# Changes to a minibinder against a Microvirga DUF3887 protein

An arginine on a loop just ahead of a helix marks one side of the site on this target, a DUF3887 domain-containing protein from Microvirga. The site also includes further arginines and a stretch of leucine, proline and isoleucine. Every structure, gain, loss and neutral result described here is a computed estimate, not a measurement.

Target sequence: MMLTRRQALAGLAFCLVPATGMALERDTLFNVSTRLVEIYQAGDAAALHGMLSPDLQAQYSPDALASWLREVNAKFGPLQRISLPISGTRAYAIFAAYFERAPSDMFLELDPQGRVVVWTLKNDSGAVALRKR

Starting binder, 92 residues: SELLERLRALLDERDPAEQRRRARRIAEFIVERYGVDADRDDDGVADPELGDQLYWLHRALQEFADDGAARPHPLRDERKTVRAMLERLAAQ

A model of the two together, with the target as the first chain:
């Protein structure tokens, strides 16, 4: 994928870590987080699969994601809403996820194409994650 | 700050239609006052992370204004997060 002019300029300003995290539009994290809430509420494993990075798509079949969504629903219950991002960048953020049973911490990380590479939910009772490995 | 006062007024509003109207006006105010934009990295906010957070707040308000029946009230349980953001903005 070609870098935008803005992304290239940001990379030139910082020599150590710079270029990769600036590929995403400001909208992308918000749109993905909102879509993940809808996907969870619908239990839509096929849609979840389409949101994942190619590496995660290879790691998780749609059937594996259906099982994962059932596990998360059993542990966390109905999801009502998420917060605004509490901390992060355009590539990753922490949210409060408001499940009917109890709030949890939600971590979301995207690759430069806006696809999910990490989705983690954690509260005092347990944790689940979609991630490489 | 004026943003905080507008957000507080939205929180106090009980009429659903007026909630949506207030949310739309606040979303417009954020764009006009701070210059936040989906495609820009150089808005009127010195801290890039805070600029992104203001943009995301603007998006939540606009989506609530457009479809409040389908979208949660953006400020109901977010007062601490929004206050922290506004305090950082005021410190710039």
């Amino acid at each position: 994928m070609m870098l935008t002019r803005r992304q290239a300029l940001a990379g030139l300003a910082f020599c150590l870590v710079p270029a990769t995290g600036m590929a995403l539009e400001r909208d992308t994290l918000f749109n993905v987080s909102t879509r993940l809430v809808e996907i969870y509420q619908a239990g839509d494993a096929a849609a979840l699969h389409g949101m994942l990075s190619p590496d995660l798509q290879a790691q998780y079949s749609p059937d594996a994601l259906a099982s994962w969504l059932r596990e998360v629903n059993a542990k966390f219950g109905p999801l009502q809403r998420i917060s605004l991002p509490i901390s992060g960048t355009r590539a990753y953020a922490i949210f409060a996820a408001y499940f009917e049973r109890a709030p949890s911490d939600m971590f979301l990380e995207l690759d430069p194409q806006g696809r999910v590479v990490v989705w983690t939910l954690k509260n005092d009772s347990g944790a689940v994650a979609l991630r490489k490995r | 700050s004026e943003l905080l006062e507008r957000l507080r007024a939205l929180l106090d509003e009980r009429d659903p239609a007026e909630q949506r109207r207030r949310a739309r006006r606040i979303a417009e105010f954020i764009v006009e006052r701070y210059g936040v934009d989906a495609d820009r990295d150089d808005d009127g906010v010195a801290d890039p992370e805070l600029g992104d957070q203001l943009y995301w707040l603007h998006r939540a308000l606009q989506e609530f204004a457009d479809d409040g029946a389908a979208r949660p009230h953006p400020l109901r349980d977010e007062r601490k997060t929004v206050r922290a953001m506004l305090e950082r903005l005021a410190a710039q």

Each mutant is compared with the parent, the best design up to that point. The first parent is the starting binder, which cannot be placed reliably on the target.

## Binder helix 3 and the preceding loop

The mutant D41Q, D52K, W56D has reduced predicted binding. It removes acids from the binder's loop and helix 3 and swaps a large aromatic for an acid. Neither it nor the parent docks reliably, so contacts cannot explain the loss.

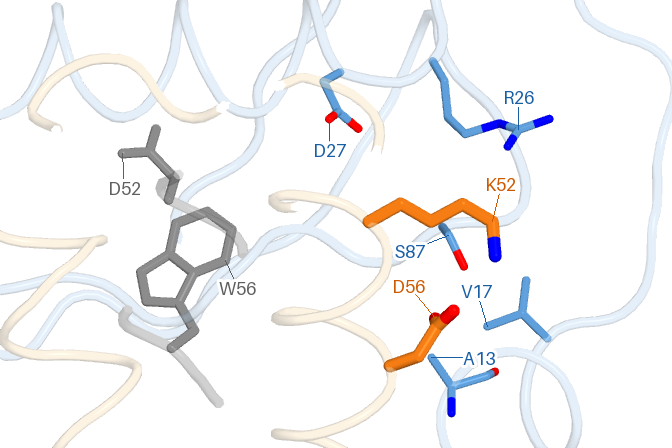
W56D and D52K near target R26, D27 and S87, with the old binder laid onto the new pose, old side chains in gray, new ones in orange and target residues in blue. The close-ups each come from a single predicted structure, whose polar contacts are dashed; the text follows the consensus of the predictions, so the two can differ.

With A38S and P48L, predicted binding is essentially unchanged. A hydroxyl in the loop and a leucine in place of the helix 3 proline leave the placement uncertain, and the parent stays.

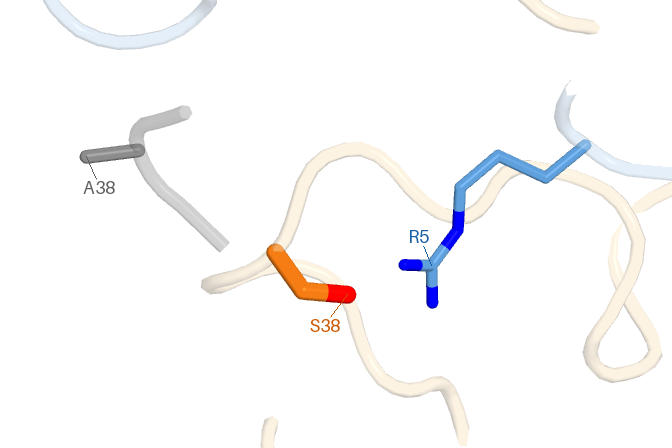
A38S near target R5, with the old binder laid onto the new pose.

E49S with R59N reduces predicted binding. Two charged side chains on helix 3 become shorter and neutral, but there is no dependable model of what they touch.

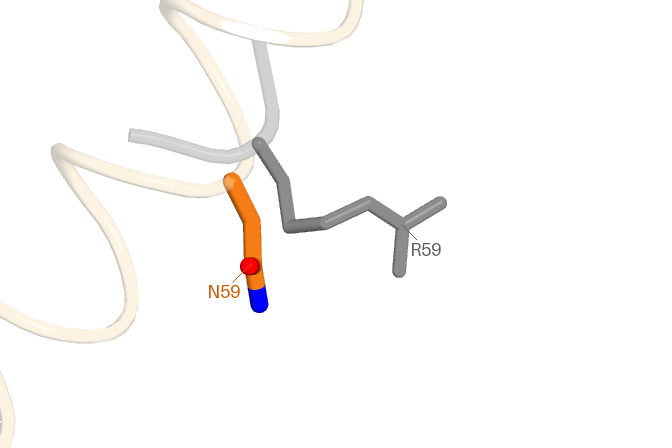
R59N, with the old binder laid onto the new pose and no target residue close enough to draw.

D41F and A60P together also reduce predicted binding. Proline may disturb helix 3, although the docking remains unresolved and the loop phenylalanine could contribute.

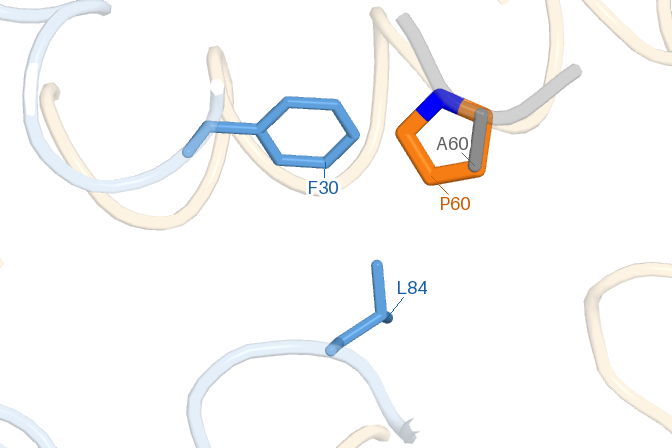
A60P with target F30 and L84.

For R40K, D41E and Q53N, predicted binding stays about level. These conservative changes preserve charge in the loop and an amide on helix 3. The binder still has no settled position, and they are not kept.

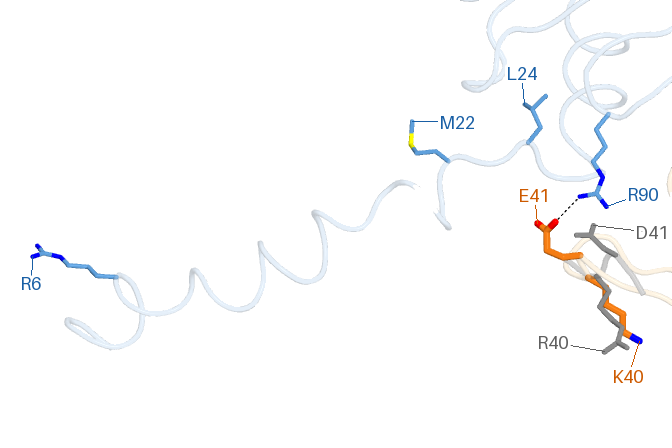
R40K and D41E with target R6, M22, L24 and R90.

The R40L, Y55R mutant shows reduced predicted binding. It takes a positive charge from the loop and puts one in place of a helix 3 aromatic. No trustworthy contacts are available to explain the drop.

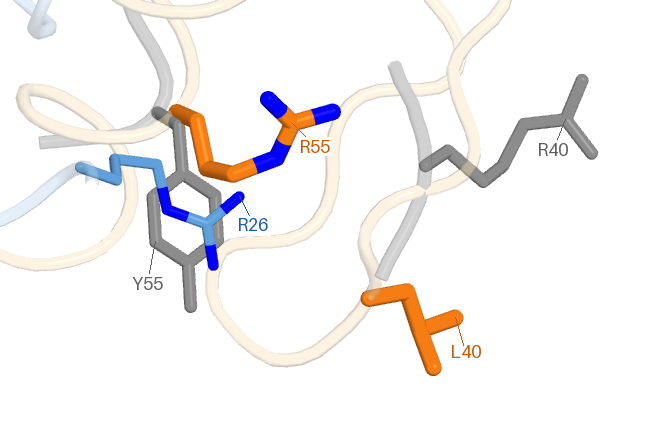
Y55R and R40L near target R26, with the old binder laid onto the new pose.

## The binder loops and helix 4

Pairing D41E with T81S improves predicted binding, and this mutant becomes the parent. The binder now adopts a defined pose. Its loop residue E41 forms a salt bridge with target R90, while S81 on helix 4 grazes target I86. Glutamate's longer reach may help, but D41E brought no gain alongside R40K and Q53N, so it cannot take sole credit.

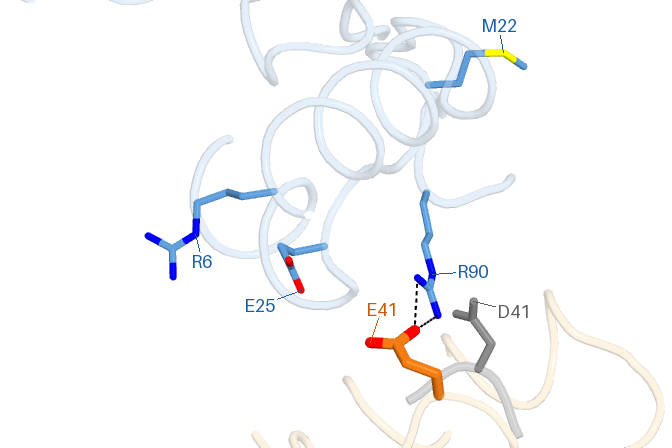
D41E with target R6, M22, E25 and R90.

D77S and E78N, in the loop before helix 4, improve predicted binding greatly and are both carried forward. Binder D77 had formed a salt bridge with target R81 and both packed against and hydrogen-bonded to target Y98. S77 gives these up and bonds to target R81 through its own backbone. Binder E78 had only rested against target S83, whereas N78 also touches target L84 and hydrogen-bonds to its backbone.

Nearby, binder K80 gains contact with target I86, and binder S81 bonds to the backbone of target L84 and P85. Short, neutral polar groups may let this segment fit closely against exposed target backbone, outweighing the lost salt bridge.

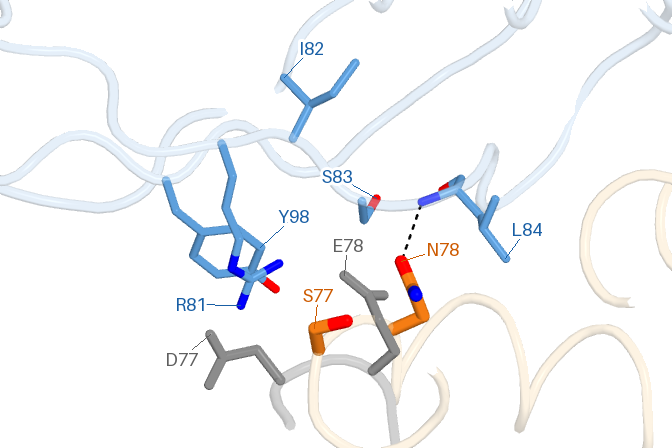
E78N and D77S with target R81, S83, L84 and Y98.

## The central tryptophan and its surroundings

W56A with S77R sharply reduces predicted binding. Binder W56 lies against target L29, F30, P85 and R90 and hydrogen-bonds to the backbone of target R26. Alanine retains only the P85 contact, and binder A60 loses target L84. Binder R77 reaches target Y98 but brings a positive charge close to target R81. Lost nonpolar surface and charge repulsion are both plausible causes, and new hydrogen bonds from binder E49 and D52 do not compensate.

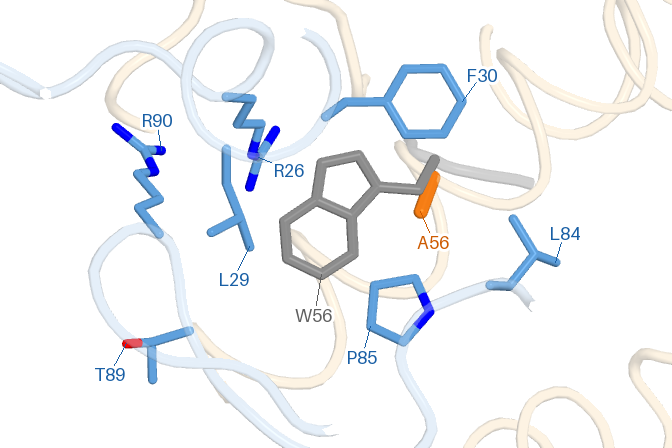
W56A with target R26, L29, F30, P85 and R90.

Predicted binding also falls steeply with D39Q and E49D. In the binder loop, Q39 removes a like-charge approach to target E25 and gains contacts with target L3 and T4, which looks favorable. On helix 3, however, E49 had met target G88 and bonded to its backbone, and the shorter D49 only brushes target G88 and T89. Binder L57, E63 and S81 lose their packing on target L84, F30 and I86, respectively. Shortening the acid may loosen the wider interface, though that change is not tested alone.

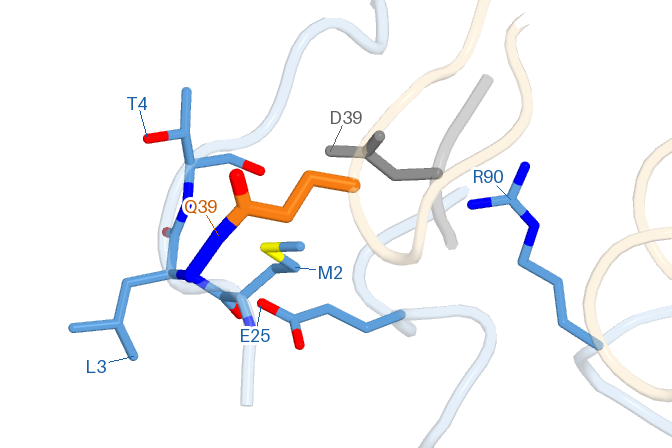
D39Q with target L3, T4, E25 and R90.

The W56Q, S81T mutant reduces predicted binding. Binder Q56 preserves the bond to the target R26 backbone and the contacts with target F30 and P85, but loses target L29 and R90. Restoring threonine at binder position 81 removes the bonds to the backbone of target L84 and P85, perhaps because its extra methyl group hinders a close approach. Binder A60 and K80 also lose packing, while binder Q53 gains a bond to the target P85 backbone.

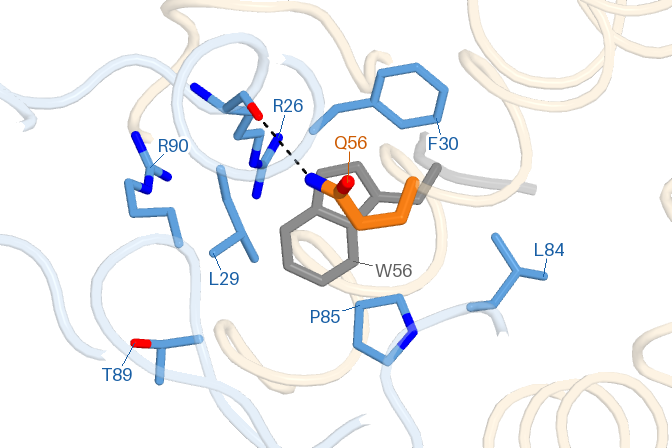
W56Q with target R26, L29, F30, P85 and R90.

Combining E49S and W56Y causes a large reduction in predicted binding. The mutant no longer docks reliably, so its contacts are unknown. Serine may be too short to reach target G88 as glutamate does, and tyrosine may not reproduce the fit of the larger tryptophan ring.

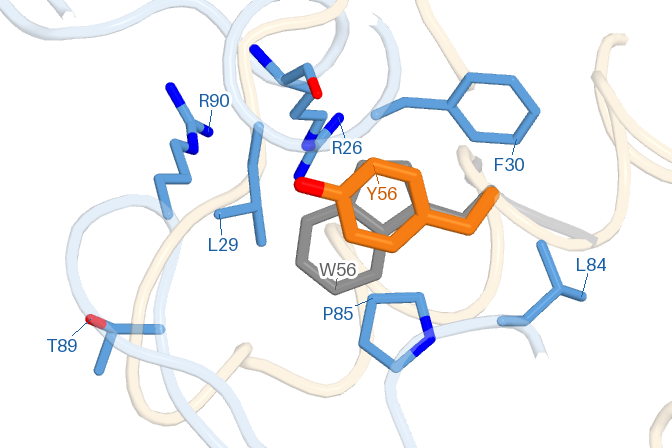
W56Y with target R26, F30, P85 and R90, with the mutant laid onto the earlier design's pose.

## Binder residues around the target's loops

V36F with E49L leaves predicted binding much reduced, again without a clear placement. In the parent, loop residue V36 makes only slight contact with target R26, and phenylalanine adds considerable bulk there. Leucine at binder position 49 cannot form a side-chain hydrogen bond to the target G88 backbone. Either change could be responsible.

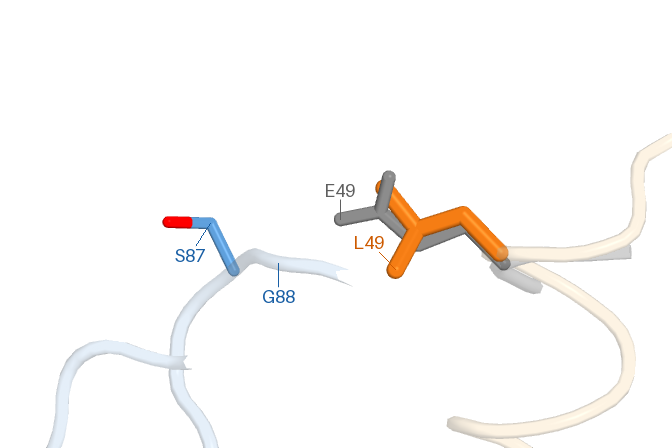
E49L with target S87 and G88.

Under D39E and L57D, predicted binding is strongly reduced and the pose becomes uncertain. Binder position 39 keeps the negative charge that lay near target E25. Binder L57, on helix 3, had rested against target L84, and an aspartate is probably a poor partner for that nonpolar side chain.

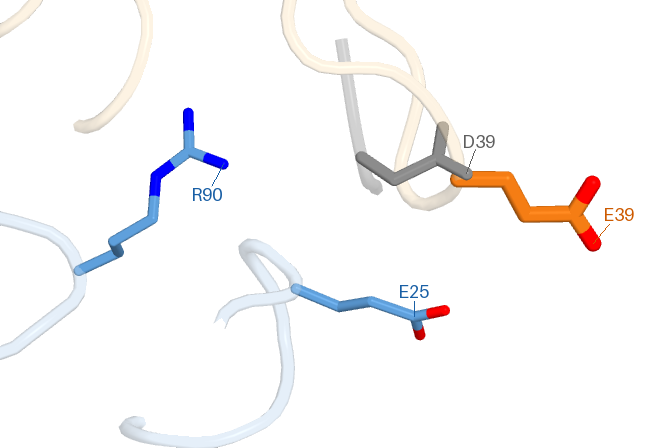
D39E with target E25 and R90.

The mutant E41A, E49D, S77A reduces predicted binding by a wide margin. Binder A41 loses the salt bridge to target R90, D49 again only skims target G88 and T89, and binder S81 slips off target I86. Binder A77 keeps the bond to target R81, which needs only main-chain atoms. The contacts therefore point toward the altered acids, without separating their effects.

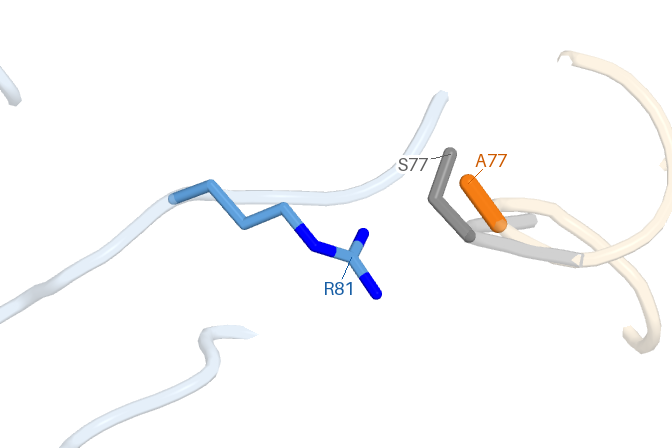
S77A with target R81.

A17E, D52E and Q53N improve predicted binding and are retained. Binder position 17, on helix 2, has no lasting target contact before or after. On helix 3, E52 keeps the salt bridges that D52 made with target R26 and R90 and adds packing against target T89. N53 bonds to the target I86 backbone, as Q53 did.

Elsewhere, binder E49 gains a bond to target S87, the binder G51 backbone bonds to target R26, and binder D39 no longer sits close to target E25. Binder W56 loses target L29 and its bond to target R26. The longer acid at 52 may seat the helix better, but the gain belongs to the changes as a group.

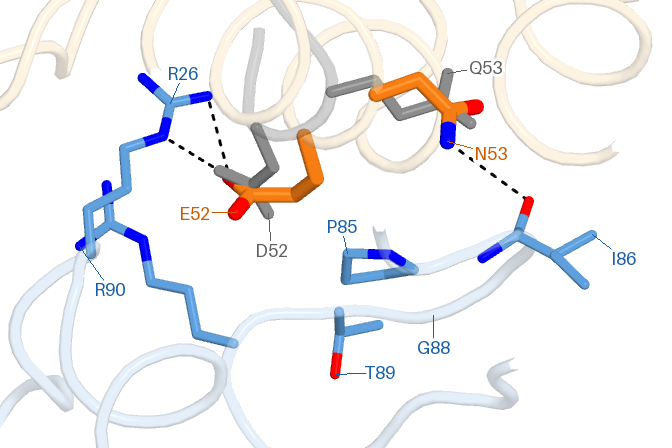
D52E and Q53N with target R26, I86, T89 and R90.

## The resulting interface

This last mutant is the best design overall, with a confidently modelled interface and predicted binding far above that of the start. It carries A17E, D41E, D52E, Q53N, D77S, E78N and T81S.

Final sequence: SELLERLRALLDERDPEEQRRRARRIAEFIVERYGVDADREDDGVADPELGENLYWLHRALQEFADDGAARPHPLRSNRKSVRAMLERLAAQ

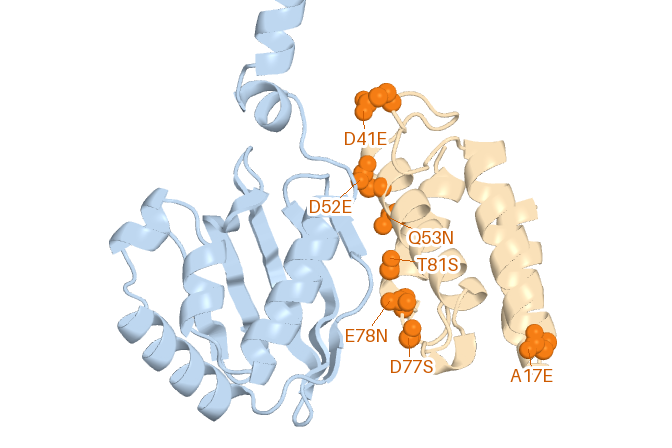
The final complex, with the target in pale blue, the binder in pale orange and side chains that differ from the start as orange spheres.

The predictions favor a helix 3 that complements the target's charges. An acid at binder position 52 bridges target R26 and R90, while binder Y55 and R59 engage target D27, with R59 also bonding to target N31. Glutamate at binder 49 reaches target S87 and G88, and an amide at binder 53 meets the target I86 backbone. Tryptophan at binder 56 and alanine at 60 supply nonpolar contact with target P85 and L84.

Around helix 4, the predictions favor small polar side chains at binder 77, 78 and 81. The backbone of S77 bonds to target R81, and N78 and S81 bond to the backbone of target L84 and P85. Binder K80 and R88 add contacts with target I86 and S87.

The models argue against shortening or neutralizing binder E49, replacing W56, putting an acid at 57, or placing a positive charge beside target R81. Each of these was tested only alongside other changes, so the individual preferences remain inferences.